The starting design was a 63-residue minibinder that laid two helices against magnesium-dependent phosphatase 1-like isoform X1 from Planococcus citri, or possibly one domain of that protein.

The target sequence: MSYNEKLIVFDLDYTLWPLHVDECATPFSTNQQNRAVMDNFGRVCYLYSDTLKILSFLKKKNYTIAIASRAENICGSYQLLQLFGIADYFRYKEIYPGSKVQHFTVLRAKSNVDYKDIIFFDNDGRNIRDVQKLGVNCVLLTEEISFKFILSILNPKKKK

The starting binder: MTKEEFIQFLSFAEKSFRMNLRLLAEQAGHFSEEDLIKQAKKLYKGFERRVRAIKKRYREENQ

On the binder's first helix, Asn20 hydrogen-bonded to the target's stretch from Glu72 to Cys75, while the second helix ran past the target's Pro97 and Phe41. Every structure here, and every gain, loss or tie, was a computational estimate rather than a measurement. Each candidate was compared with the parent, the best design up to that point. Mutated residues always belong to the binder, and their contact partners to the target.

The first candidate was Arg50Asn, on the second helix, where arginine only grazed Asp22, Cys24 and Asn73. It was predicted to be strongly deleterious. No reliable binding arrangement emerged, and such faint contacts did not explain the loss.

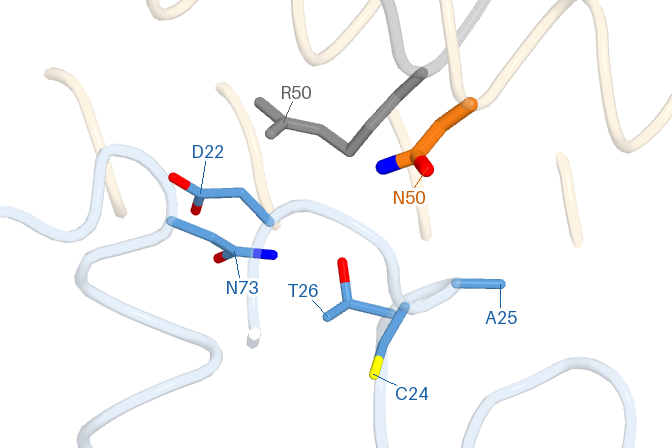
Arg50Asn near target Asp22, Cys24 and Asn73, with the old side chain gray, the new one orange and target residues blue. Dashes in these pictures mark polar contacts in a single prediction; a bond that most other predictions lack is treated as absent in the text.

Leu43Asn/Gly46His changed the same helix, where leucine rested against Glu72 and Pro97 and glycine just brushed Glu72. The pair ranked far worse. The complex could not be modelled with confidence; lost hydrophobic contact or crowding by histidine could have been responsible.

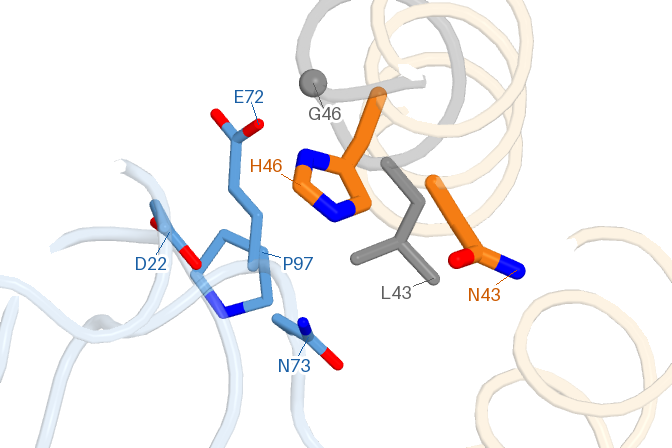
Leu43Asn/Gly46His beside target Glu72 and Pro97.

Asn20Gln lengthened the side chain that hydrogen-bonded to Asn73 and to the backbone of Glu72, Ile74 and Cys75. Predicted affinity decreased sharply, and the binder's placement became uncertain. Backbone partners have little freedom to move, so an extra methylene probably pushed the amide out of register.

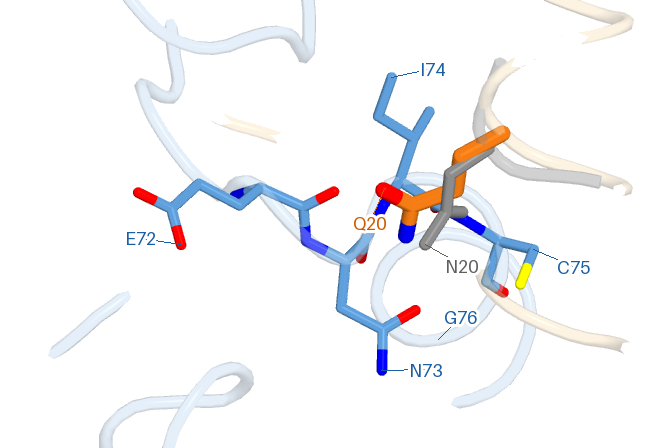
Asn20Gln laid onto the parent's pose, with target Glu72, Asn73, Ile74 and Cys75.

Met19Tyr replaced the neighboring methionine, which lay against Cys75. This was computed to be highly unfavorable and gave no dependable pose. A rigid aromatic ring may have been too bulky there.

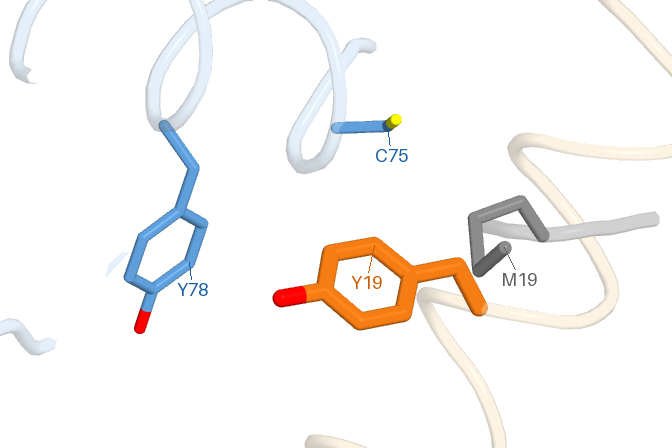
Met19Tyr near target Cys75 and Tyr78.

Leu24Ile/Gln27Met altered first-helix residues that both skimmed Tyr96, with leucine also close to Ile74. The candidate ranked far below the parent, without a convincing docked structure. Branching near the backbone or the loss of a polar amide might have mattered, but the light contacts could not settle it.

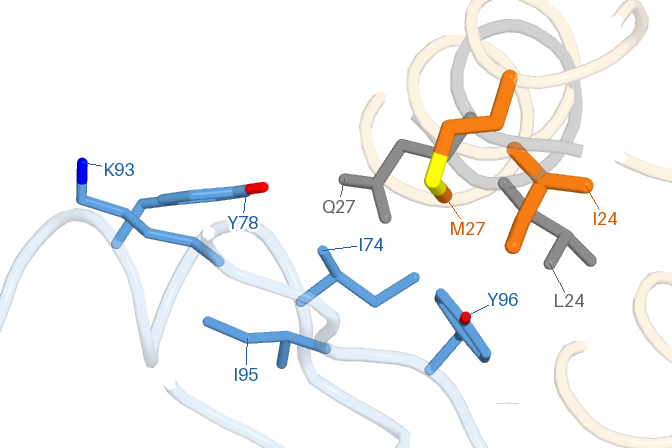
Leu24Ile/Gln27Met near target Ile74, Tyr78 and Tyr96.

Arg50His/Ile54Asp combined the arginine near Asp22, Cys24 and Asn73 with an isoleucine at the fringe of Phe41. The pair was predicted to be severely deleterious, and no trustworthy complex formed. Aspartate is a poor substitute for a hydrophobic helix residue, though either mutation could have been at fault.

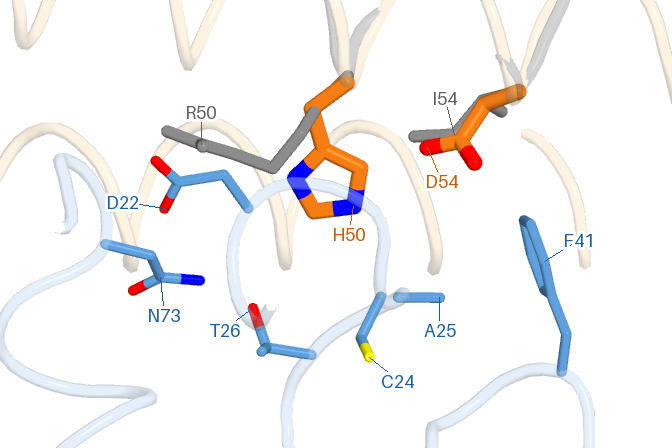
Arg50His/Ile54Asp laid onto the parent's pose, with target Asp22, Cys24, Phe41 and Asn73.

Met19Ser shortened the side chain facing Cys75. Predicted affinity decreased. Serine still touched Cys75, but presumably covered less of it than a long, flexible chain could.

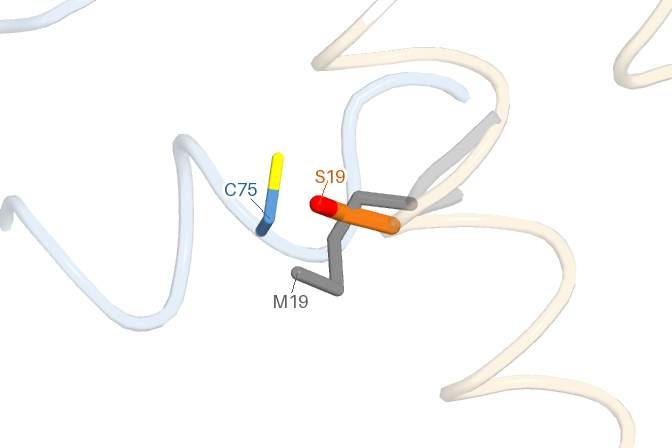
Met19Ser beside target Cys75.

In Leu23Val/Phe31Trp, the original leucine nestled against Ile74, Cys75 and Tyr78, and the phenylalanine, in the loop between the helices, met Tyr96 and Gln102. The result was computed to be very unfavorable, with the binding mode unresolved. Valine may have fallen short of its patch, or tryptophan may have overfilled its own.

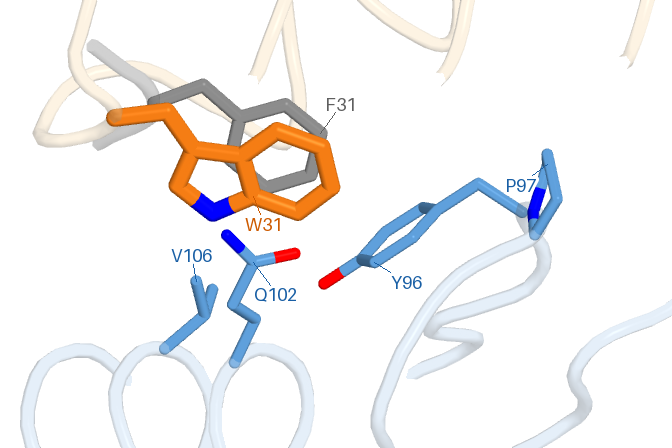
Phe31Trp near target Tyr96, Pro97, Gln102 and Val106.

Phe9Gly removed a first-helix ring that leaned on Asn40 and Phe41. It ranked much worse, and the binder found no secure placement. Glycine both erases side-chain contact and tends to destabilize helices, so the damage could have been twofold.

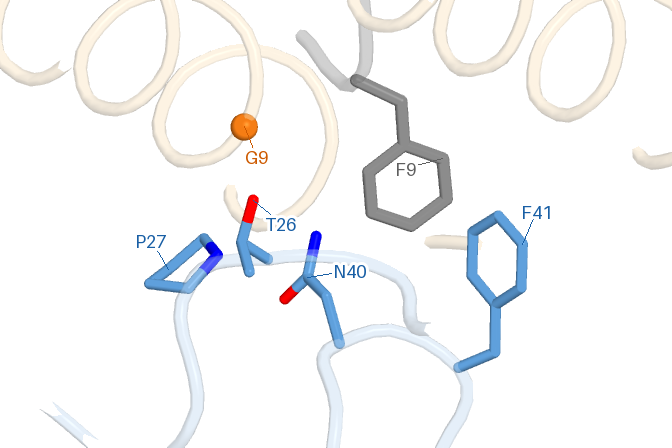
Phe9Gly near target Asn40 and Phe41.

Ala53Ile enlarged a second-helix residue that had no consistent contact with the target. It was predicted to be beneficial. Isoleucine reached Glu23 and Phe41, apparently filling space that alanine had left open, and this candidate became the parent.

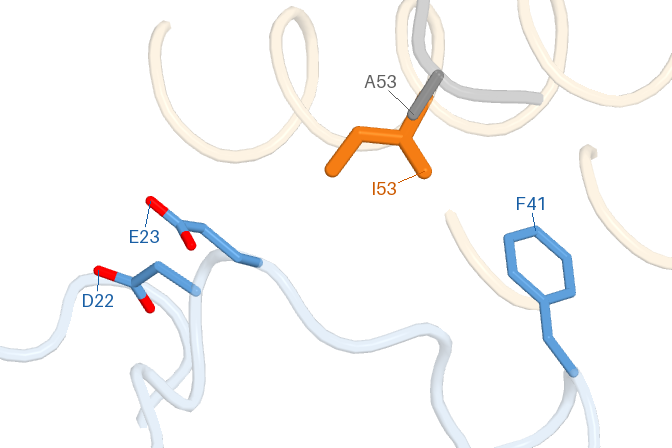
Ala53Ile beside target Asp22, Glu23 and Phe41.

His30Tyr came at the end of the first helix, where histidine now sat against Val106 and Lys110. Predicted affinity increased. Tyrosine kept those partners and added Ala109, suggesting that the larger ring covered more of this target helix. The mutation was carried forward.

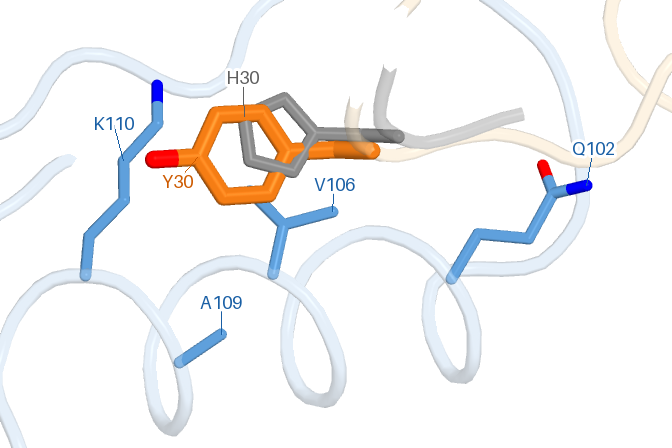
His30Tyr near target Val106, Ala109 and Lys110.

Gln39Lys changed a second-helix glutamine that contacted Tyr96 and Pro97 and hydrogen-bonded to Gln102. The substitution was computed to be favorable and joined the parent. Lysine gave up Tyr96, kept the Pro97 contact and the Gln102 bond, and donated a hydrogen bond to the Pro97 backbone. Its long, flexible chain likely helped it reach both acceptors.

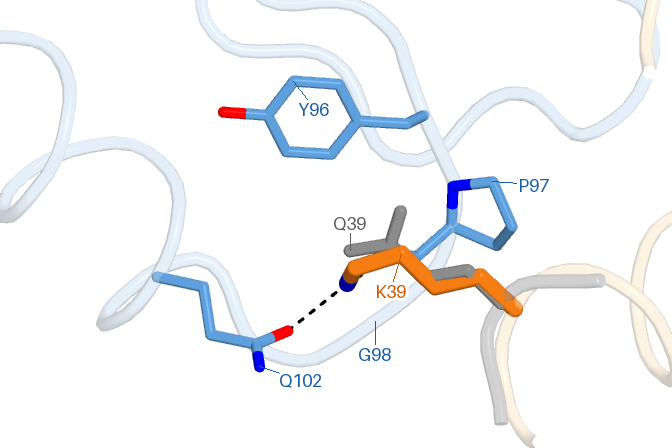
Gln39Lys near target Tyr96, Pro97 and Gln102.

Arg50Leu revisited an arginine that, in this parent, made only glancing contact with Thr26 and Asn73. It was predicted to be neutral and was not kept. Leucine lightly brushed Cys24, Ala25 and Thr26, so the charge seemed dispensable. Leucine and arginine both favor helices more than asparagine or histidine does, which might explain the pattern, although the parent had changed in between.

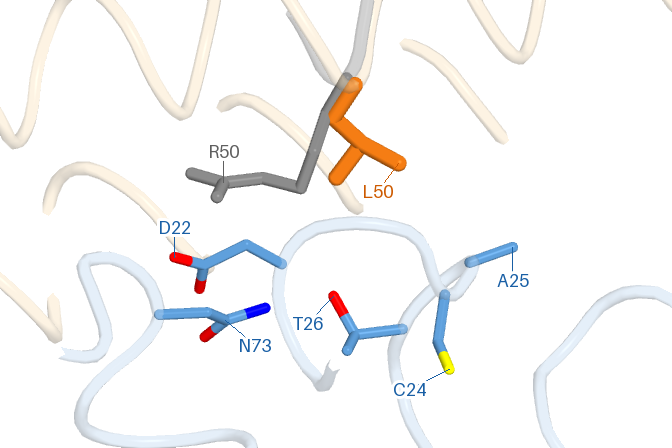
Arg50Leu near target Cys24, Ala25, Thr26 and Asn73.

Arg49Lys exchanged the second-helix residue that formed a salt bridge with Glu72. The candidate ranked about level with the parent, which stayed in place. Lysine preserved the bridge, and the binder's Arg50 moved into contact with Asn73. Either positive group appeared able to serve Glu72.

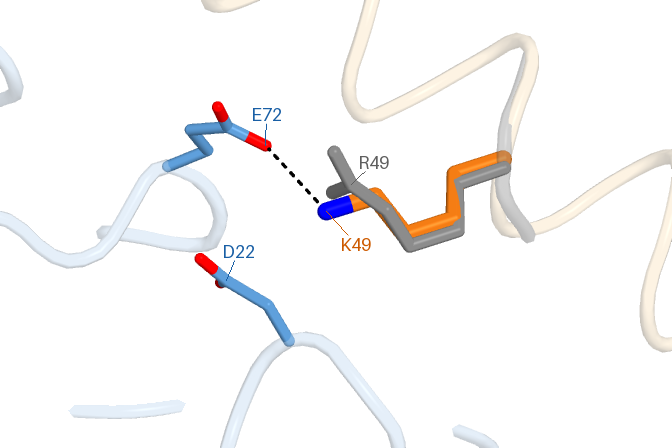
Arg49Lys near target Asp22 and Glu72.

Met19Glu/Lys42Asp put acids in place of the methionine on Cys75 and the lysine on Pro97. Together they were predicted to be beneficial, and both were retained. Each new residue kept its predecessor's partner. Elsewhere, the binder's Arg49 gained contact with Asp22, its Lys39 no longer pressed against Pro97, and its Arg57 came near the like-charged Arg43. Lys42 had been close to the target's Arg70 in the starting model, so reversing its charge may have eased repulsion, while glutamate roughly preserved methionine's length. Neither mutation was tested alone.

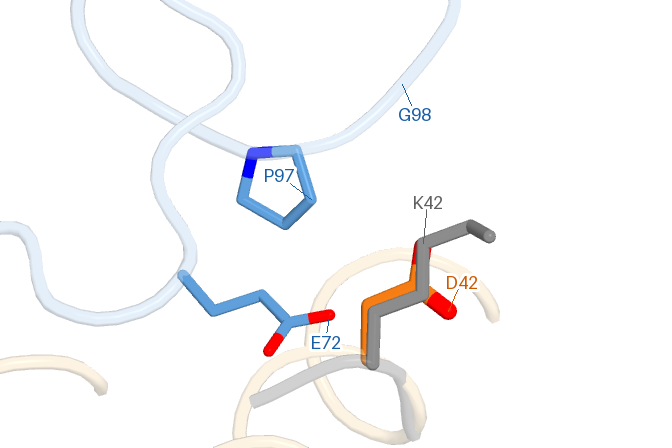
Lys42Asp near target Glu72, Pro97 and Gly98.

Ser16Val/Asn20Ser changed a serine lying loosely by Thr26, Asn73 and Cys75, along with the asparagine bonded to the stretch from Glu72 to Cys75. Predicted affinity decreased steeply. Valine stayed as peripheral as its predecessor, while Ser20 held the backbone of Ile74 and Cys75 but lost the bonds to Glu72 and Asn73. The binder's Lys39 picked up Tyr96, but its Arg49 left Asp22 and its Ile53 left Glu23. The shrunken hydrogen-bond network was a likely cause, though valine may have contributed.

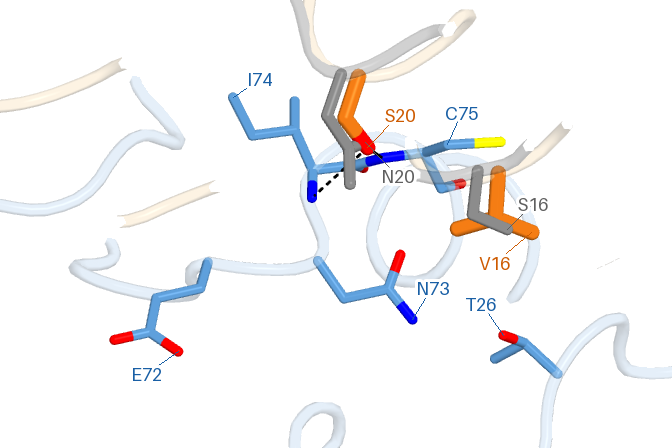
Ser16Val/Asn20Ser beside target Thr26, Glu72, Asn73, Ile74 and Cys75.

The best design overall was therefore Met19Glu/His30Tyr/Gln39Lys/Lys42Asp/Ala53Ile, which ranked far better than the start and had a confidently predicted interface.

Its sequence: MTKEEFIQFLSFAEKSFRENLRLLAEQAGYFSEEDLIKKAKDLYKGFERRVRIIKKRYREENQ

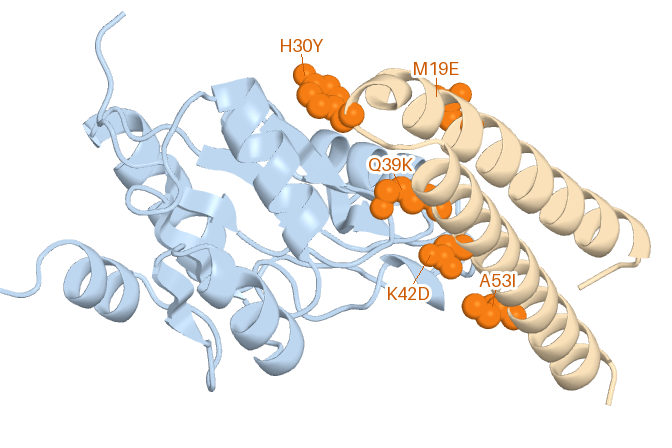
The whole final complex, with the target pale blue, the binder pale orange and the side chains that differ from the start as orange spheres.

For this target, the predictions favored an asparagine at binder position 20, sized to bond with the target's backbone from Glu72 to Cys75 and with Asn73. Around it they favored keeping Leu23 on Ile74, Cys75 and Tyr78, Leu43 on Ile74 and Pro97, and Phe31 on Tyr96, though these were varied only in paired mutations. The target's Phe41 suited hydrophobic partners, namely Phe9 and Ile53, and its Val106 and Lys110 suited a tyrosine at position 30. Among charged residues, the models preferred lysine at 39 for Pro97 and Gln102, either arginine or lysine at 49 for Glu72, and acids at 19 and 42 taken as a pair. They argued against lengthening or shortening Asn20, against tyrosine or serine at 19, against glycine at 9, and against asparagine at 50, even though that position scarcely met the target.